# A nanobody against a putative polyketide cyclase

The target is a putative polyketide cyclase, possibly a single domain of the full protein.

Target sequence: MAGHTENEITIAAPVDLVWDMTNDLERWPELFSEYASCEVLSREANTVTFRLTMHPDENGKVWSWVSERTADREKLVVRARRVETGPFEYMNIVWEYEETPDGTRMHWTQDFAMKPDAPVDDAGMTDIINRNSPIQMALIRDRIEEVSCTTP

Starting nanobody: QVQLQESGGGLVQAGDSLRLSCAASGRPIRKLIMGWFRQAPGKEREFVAASNARAKYADSVKGRFTISRNNAKNTVYLQMNSLKPEDTAVYYCVARDIWARGAVSPPETYDYWGQGTQVTVSS

A model of the two together, with the target as the first chain:
């Protein structure tokens, strides 16, 4: 069976700030604890092709892959996919933003399937994503809210 | 590289209102923390207001001054109501990157400064 995850967080900041900071790809190492670098490779219209590189894992291995991402500021939606799929048959991502009275709701949807020879199956990857995404979302929230908050 | 140009200063009487404008160029103000400092003769630069995701004000101006912005015009404003002779100063528009860390009150945290506009409040 294919994998599917949905995770969300509310960030106490205006939607423009949340959008601008979360879509500034080359600054992703300041938002995500897992990424060592994010390099823009090309831009065509609304679509950006970029390379993500993680920090070395516990065995010293460095994972890196290319994705593409299309941002629609008017609809407050981003759609992305892995171009270098690695252990995935496919990995498709949707980020959605909604203004709320308490700030901005940021919602991540991931739809994927693991290759048969991948080190984890769909259920295993689902568990990994659902464990990691809330952690990363909380770090992102805290970093963006740092800009919103000034010392009392 | 950001350029800031203040306007709207002048001579007013105590109790009057005045609106300062700061036109920015080089970068969109939505990617900046914008603010205002002031300096009276013989005194150090004093924090007045900053507009990041929320506005912050010096205690001396709270309730009287309002910072606002128009992203489409790339302009930030300082509405100054109930002006007092103690508000007499050169007012500076300031900016720094939204990714910059630290408090907004110290003047050294701002990379970009305007030339200043004189506000004089007579009794």
């Amino acid at each position: 069976m294919a994998g599917h995850t949905e995770n969300e967080i509310t960030i106490a900041a205006p939607v423009d700030l949340v959008w601008d900071m979360t879509n500034d790809l080359e600054r992703w190492p300041e938002l995500f604890s897992e990424y060592a670098s994010c390099e823009v490779l090309s831009r065509e219209a609304n679509t950006v092709t970029f390379r993500l590189t993680m920090h070395p894992d516990e065995n010293g291995k460095v994972w890196s892959w290319v994705s593409e991402r299309t941002a629609d500021r008017e609809k407050l939606v981003v759609r992305a996919r892995r171009v270098e799929t690695g252990p995935f048959e496919y990995m498709n991502i949707v980020w959605e933003y909604e203004e709320t009275p308490d700030g901005t709701r940021m919602h991540w949807t991931q739809d994927f399937a693991m290759k048969p020879d991948a080190p984890v199956d769909d259920a295993g990857m689902t568990d990994i994503i659902n464990r990691n995404s809330p952690i990363q979302m909380a770090l992102i929230r805290d970093r963006i809210e740092e800009v919103s908050c000034t010392t009392p | 590289q950001v350029q800031l140009q203040e306007s709207g200063g002048g001579l007013v009487q105590a109790g009057d209102s005045l609106r300062l404008s700061c036109a920015a160029s080089g970068r969109p103000i939505r990617k900046l923390i914008m603010g205002w400092f002031r300096q009276a003769p013989g005194k150090e630069r004093e924090f007045v207001a900053a507009s990041n995701a929320r506005a912050k004000y010096a205690d001396s101006v709270k309730g009287r001054f309002t910072i606002s912005r128009n992203n489409a015009k790339n302009t930030v404003y300082l509405q100054m109501n109930s002006l007092k002779p103690e508000d007499t100063a050169v007012y500076y528009c300031v900016a720094r990157d939204i990714w910059a860390r630290g408090a907004v009150s110290p003047p050294e945290t701002y990379d970009y400064w305007g030339q200043g506009t004189q506000v004089t409040v007579s009794s």

The site combines a helical surface, from Asp16 to Leu31 and from Arg143 to Val147, with loop residues such as Pro14, Asp24 and the tail beginning at Ser148. Numbering is sequential along each chain, with no antibody scheme applied.

All the structures and changes in binding described here are computed, not measured. Each round makes swaps in the nanobody and compares the result with the template, the best design so far.

## Round 1: p.Lys31Arg, p.Lys56Tyr and p.Ser105Phe

Together, these swaps weaken the predicted interaction. In the template, CDR2's Lys56 rests against the target's Thr150, while Lys31 in CDR1 and Ser105 in CDR3 have no steady partner. The variant cannot be placed reliably, so its contacts offer no explanation, and the starting design stays.

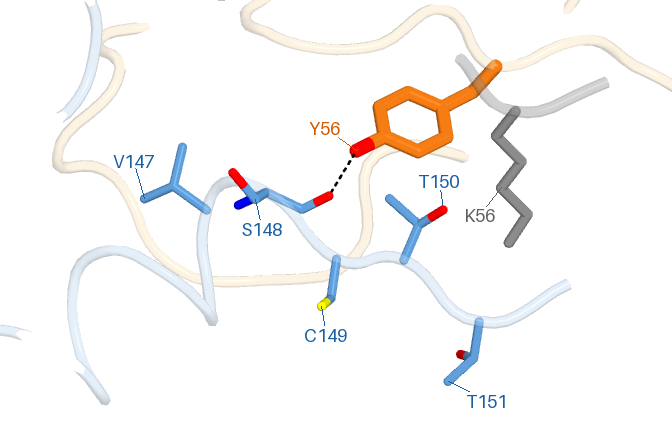
The p.Lys56Tyr swap near target residues Val147 to Thr151, with the old side chain gray, the new one orange and the target's residues blue. Dashes in these pictures mark polar contacts in a single prediction; only those that persist from model to model count as bonds in the text.

## Round 2: p.Ala53Tyr, p.Trp99Phe and p.Ala103Lys

Following these swaps, the modelled complex is more stable. In CDR2, Ala53 touched the target's Pro14 and Ser148; tyrosine instead lies against Asp16 and Leu17 and hydrogen-bonds to Asp20, a plausible fit for a ring with a polar tip.

In CDR3, Phe99 keeps tryptophan's contacts with the target's Met21, Asp24, Arg27, Glu30 and Leu31 and its backbone hydrogen bond to Arg143, but gives up the hydrogen bond to Asp24. Lys103 grazes the target's Glu146, where alanine had no partner. The pose shifts, and the binder's Lys31 gains a salt bridge to Asp24. All three swaps enter the template, with the credit unassigned.

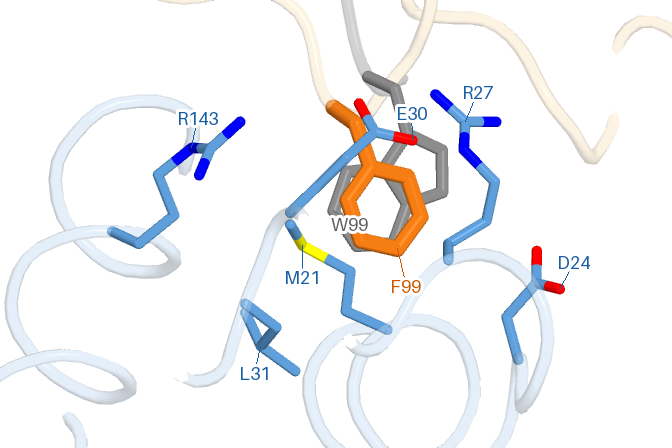
The p.Trp99Phe swap among the target's Met21, Asp24, Arg27, Glu30, Leu31 and Arg143.

## Round 3: p.Lys31Arg, p.Ile33Val and p.Ala100Ser

This combination brings a predicted gain in affinity. Arg31 keeps the salt bridge to the target's Asp24, the shorter Val33 eases away from Val147, and Ser100 brushes Arg143 as well as Val147. The binder's Arg30 also loses its proximity to the target's Arg73, which may relieve some repulsion. No swap is isolated, and all three carry forward.

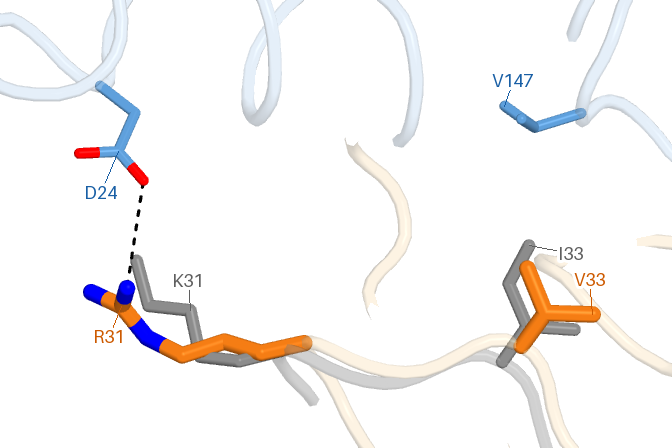
The p.Lys31Arg and p.Ile33Val swaps with the target's Asp24 and Val147.

## Round 4: p.Lys56Tyr

This variant is predicted to lower affinity sharply. Lys56 sits against the target's Cys149, whereas tyrosine lies along Thr150 to Pro152 and hydrogen-bonds to the Thr150 backbone. The pose shifts, and the binder's Asn52 loses both its contact with Leu17 and its hydrogen bond to the Val147 backbone. The ring seems to gain the tail at the expense of CDR2's seating, and the template stands.

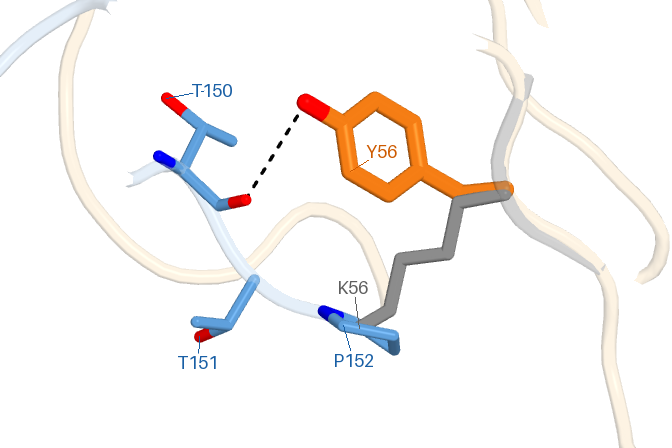
The p.Lys56Tyr swap by the target's Thr150, Thr151 and Pro152, with the old binder laid onto the new pose.

## Round 5: p.Tyr53Ala, p.Phe99Trp and p.Lys103Ala

With these reversions, binding is expected to fall far below the template's. The pose shifts, and Ala53 trades the target's Asp16, Leu17 and Asp20 for Ala13, Pro14 and Ser148. Trp99 regains its hydrogen bond to Asp24, and Ala103 drifts from Glu146 toward the tail. The round 2 trio evidently still matters as a group, and it stays.

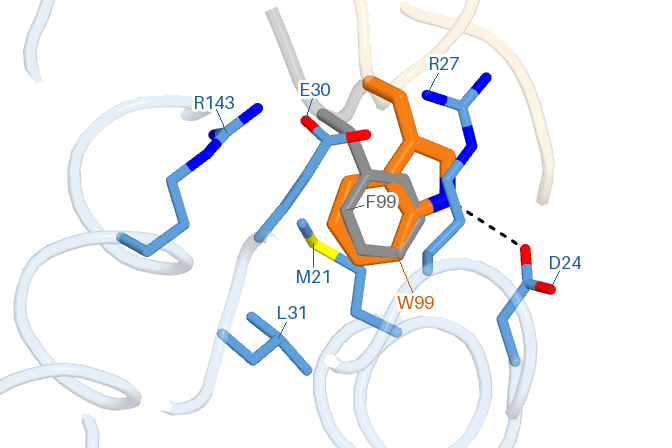
The p.Phe99Trp swap with the target's Met21, Asp24, Arg27, Glu30, Leu31 and Arg143.

## Round 6: p.Arg101Gln, p.Gly102Lys and p.Lys103Arg

These CDR3 swaps make the nanobody bind far worse in the prediction. All three original residues address the target's Glu146: Arg101 by a salt bridge, Gly102 by a backbone hydrogen bond and Lys103 by a light touch. Glutamine cannot form that bridge, and replacing glycine may strain the loop, but no dependable pose emerges to check either idea. The set is dropped.

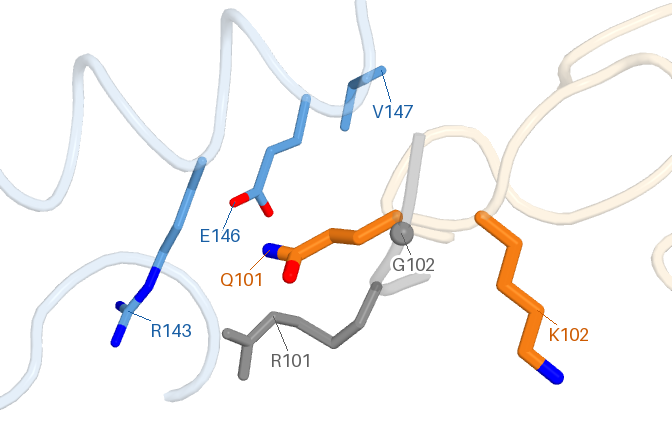
The p.Arg101Gln and p.Gly102Lys swaps near the target's Arg143, Glu146 and Val147.

## Round 7: p.Ala55Met

Relative to the template, this swap makes the predicted interaction much weaker. Ala55 in CDR2 hydrogen-bonds through its backbone to the target's Thr151. Methionine may be too large so near the tail, although the variant's placement is too uncertain to show a clash. Alanine stays.

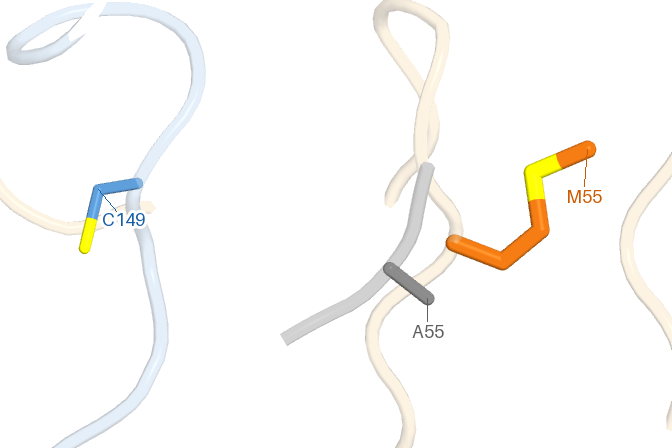
The p.Ala55Met swap beside the target's Cys149.

## Round 8: p.Arg31Ser, p.Tyr53Pro and p.Arg101Val

After these swaps, the computed complex is far less stable. They remove the side chains that bond to the target's Asp24, Asp20 and Glu146, respectively. Abandoning those acidic partners is a plausible cause, but without a trustworthy pose or separate tests the cost cannot be divided. The template is unchanged.

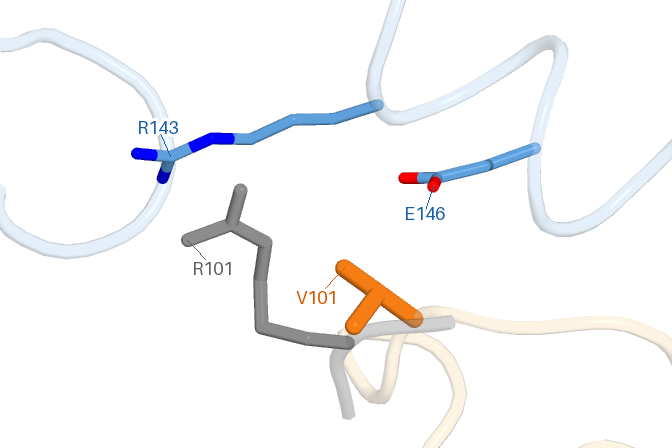
The p.Arg101Val swap near the target's Arg143 and Glu146.

## Round 9: p.Phe99Trp

On its own, this swap brings a large predicted loss of affinity. Tryptophan occupies much the same patch, adding the target's Leu31 but losing Asp24. In CDR2, Asn52 parts from the target's Leu17, Arg54 from Cys149 and Ala55 from Thr151. The larger ring may unsettle the neighboring loop, and this isolated comparison supports keeping phenylalanine.

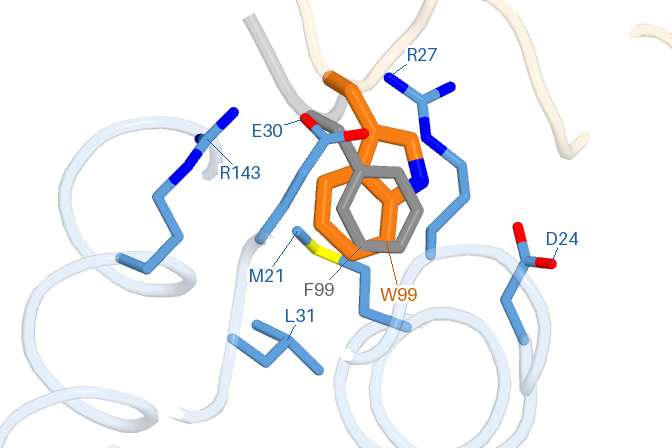
The p.Phe99Trp swap against the target's Met21, Asp24, Arg27, Glu30, Leu31 and Arg143.

## Round 10: p.Asn52Ser

The prediction classes this variant as affinity-lowering. Serine keeps the hydrogen bond to the target's Val147 backbone and adds one to Ser148, but no longer reaches Leu17; the binder's Ala55 also lets go of Thr151. Asparagine stays, perhaps because it is long enough to serve both sides of the site.

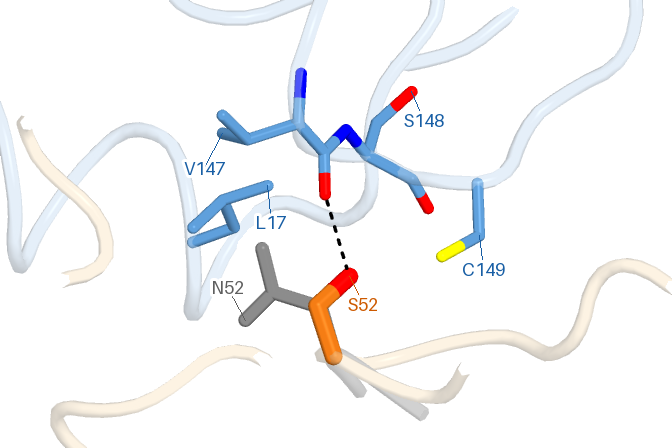
The p.Asn52Ser swap among the target's Leu17, Val147, Ser148 and Cys149.

## Round 11: p.Arg30Val, p.Val33Leu and p.Lys103Arg

With this set, binding is expected to decrease steeply. Arg30 in CDR1 forms a salt bridge with the target's Asp20, which valine only skims. Leu33 loses valine's faint contact with Val147, and Arg103 leaves Glu146 for the tail. The pose shifts and several CDR2 contacts disappear, so the lost bridge is only one suspect. None of the swaps is kept.

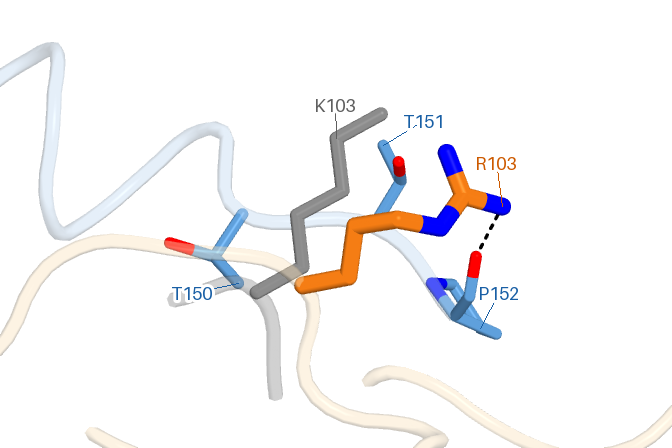
The p.Lys103Arg swap near the target's Thr150, Thr151 and Pro152, with the old binder laid onto the new pose.

## Round 12: p.Arg96Lys

This swap makes the nanobody a better predicted binder. Both side chains, at the base of CDR3, only graze the target's Val147. The binder actually loses Arg31's salt bridge to Asp24 and Ala55's backbone pairing with Thr151, so the contacts do not explain the gain. Lys96 joins the template.

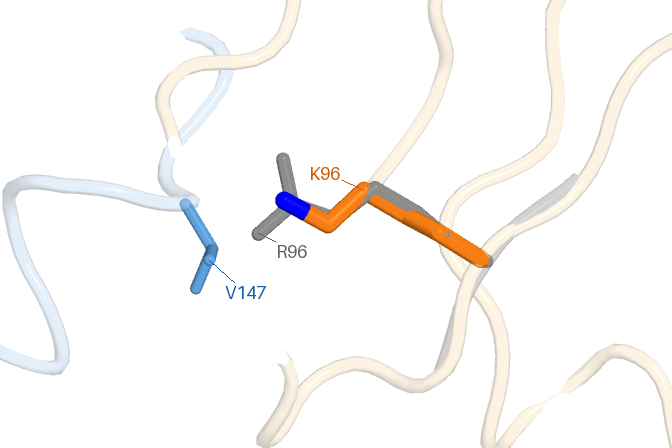
The p.Arg96Lys swap beside the target's Val147.

## Round 13: p.Ser105Phe

Compared with the new template, this swap weakens the modelled interaction. Neither residue has a steady target partner, which leaves the cause open. An exposed ring would add hydrophobic surface for no return and might disturb CDR3. Serine stays.

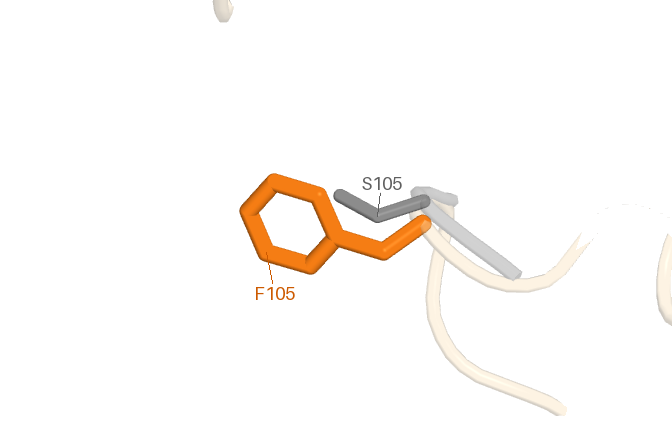
The p.Ser105Phe swap, with no target residue close enough to be drawn.

## Round 14: p.Pro28Ser, p.Val33Ile and p.Ser105Phe

Following these swaps, the complex is predicted to be much less stable. Positions 28 and 105 remain out of steady contact. Ile33 presses more fully against the target's Val147 while the binder's Val104 loses it, so the two may compete. Arg31 regains its bridge to Asp24, yet the variant is set aside; Phe105, already unfavorable alone, may contribute.

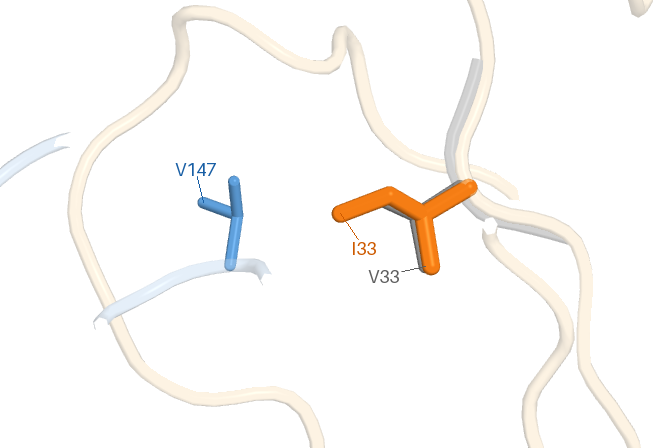
The p.Val33Ile swap next to the target's Val147.

## Round 15: p.Asn52Asp

The prediction here is a large affinity loss, and the variant has no reliable pose. Asparagine's amide can donate a hydrogen bond to the target's Val147 backbone. Aspartate is similar in size but cannot donate, and it would put a charge beside the hydrophobic Leu17. Either could explain the result, and asparagine remains.

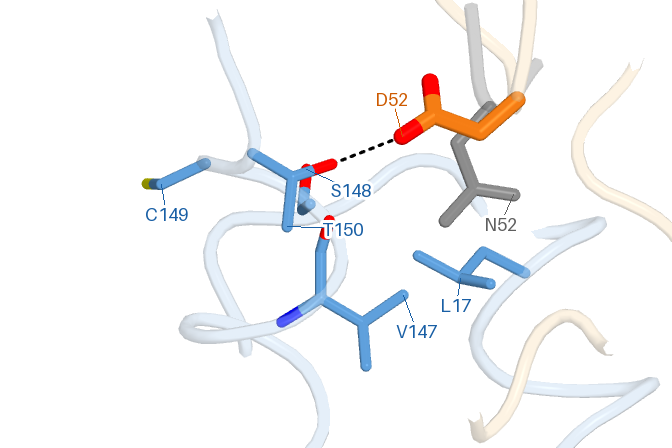
The p.Asn52Asp swap near the target's Leu17 and Val147 to Thr150.

## Round 16: p.Lys56Tyr

On the current template, this variant is computed to be strongly affinity-lowering. Tyrosine exchanges the target's Cys149 for Thr150, the pose shifts, and the binder's Asn52 again loses Leu17 and the Val147 backbone. The echo of round 4 strengthens the inference that a ring here displaces CDR2. Lysine stays.

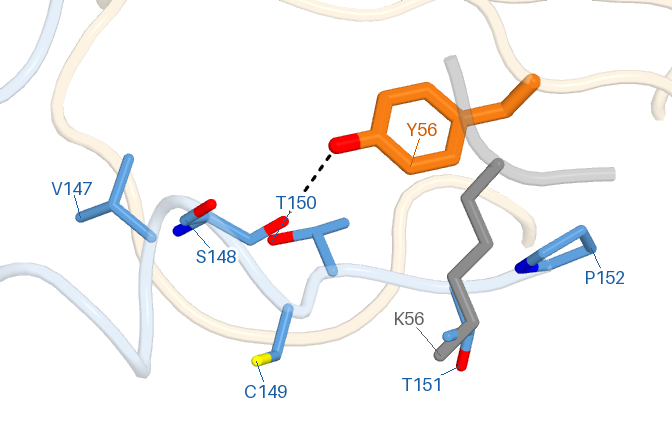
The p.Lys56Tyr swap along the target's Val147 to Pro152.

## Round 17: p.Lys56Tyr, p.Ser105Phe and p.Pro106Asp

With these swaps, binding is expected to drop well below the template's. Of the original residues, only Lys56 has a steady partner, the target's Cys149, and the variant cannot be positioned with confidence. Since the first two swaps are each unfavorable alone, little can be said about Asp106. The template holds.

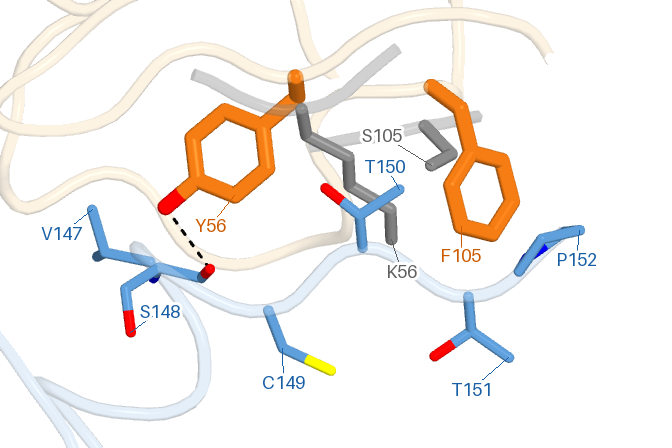
The p.Lys56Tyr and p.Ser105Phe swaps with the target's Val147 to Pro152.

## Round 18: p.Lys56Tyr, p.Val104Ile and p.Ser105Phe

This combination makes the nanobody bind much worse in the model, with no convincing pose. Val104 nestles against the target's Val147 and Cys149, the latter shared with Lys56. Isoleucine might crowd that spot, but its two unfavorable companions prevent a separate verdict. The set is discarded.

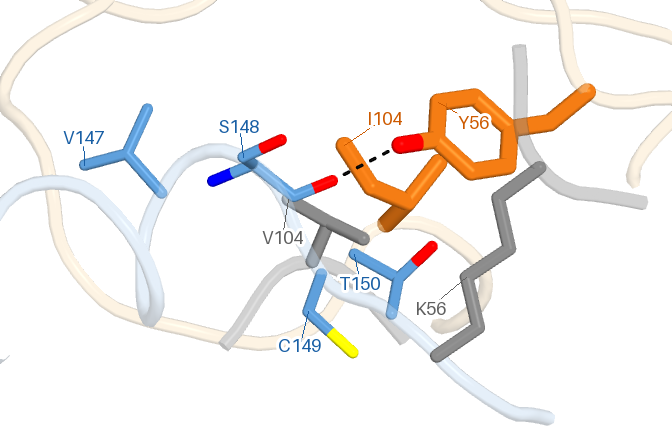
The p.Val104Ile and p.Lys56Tyr swaps near the target's Val147 to Thr150.

## The resulting design

The best design overall is the round 12 template, which carries p.Lys31Arg, p.Ile33Val, p.Ala53Tyr, p.Arg96Lys, p.Trp99Phe, p.Ala100Ser and p.Ala103Lys. It is predicted to bind far better than the starting nanobody, and its interface is modelled with confidence.

Final nanobody: QVQLQESGGGLVQAGDSLRLSCAASGRPIRRLVMGWFRQAPGKEREFVAASNYRAKYADSVKGRFTISRNNAKNTVYLQMNSLKPEDTAVYYCVAKDIFSRGKVSPPETYDYWGQGTQVTVSS

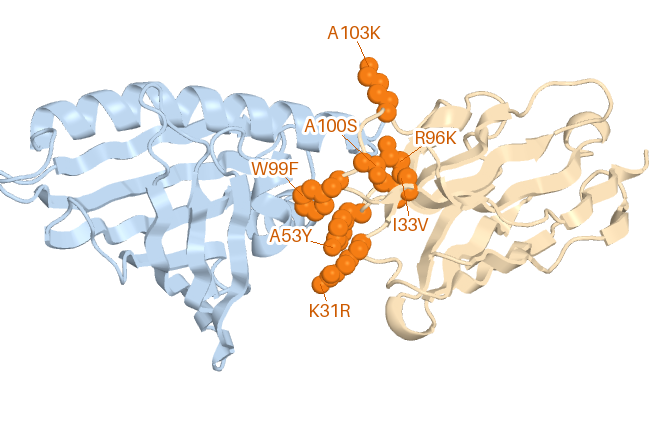
The whole final complex, with the target pale blue, the binder pale orange and the side chains that differ from the start as orange spheres.

## What this target wants from a binder

The predictions favor an interface carried by CDR3 and CDR2. In CDR3, they prefer phenylalanine to tryptophan at 99, on the patch around the target's Met21 and Leu31, and lysine to arginine at 96, for reasons the contacts leave unclear. The binder's Asp97 and Arg101 supply complementary charges for the target's Arg27 and Glu146, Gly102 bonds to Glu146 through its backbone, and the hydrophobic Ile98 and Val104 cover Met21 and Val147. None of these five is tested alone.

In CDR2, the predictions favor a neutral amide at 52, spanning the target's Leu17 and the Val147 backbone, with a small residue at 55 and a flexible lysine at 56. Tyrosine at 53 suits the target's Leu17 and Asp20, though it is only assessed alongside other swaps.

They disfavor serine or aspartate at 52, methionine at 55, and aromatic bulk at 56 or 105. Extra contact with the far end of the target's tail does not appear to compensate for unseating CDR2.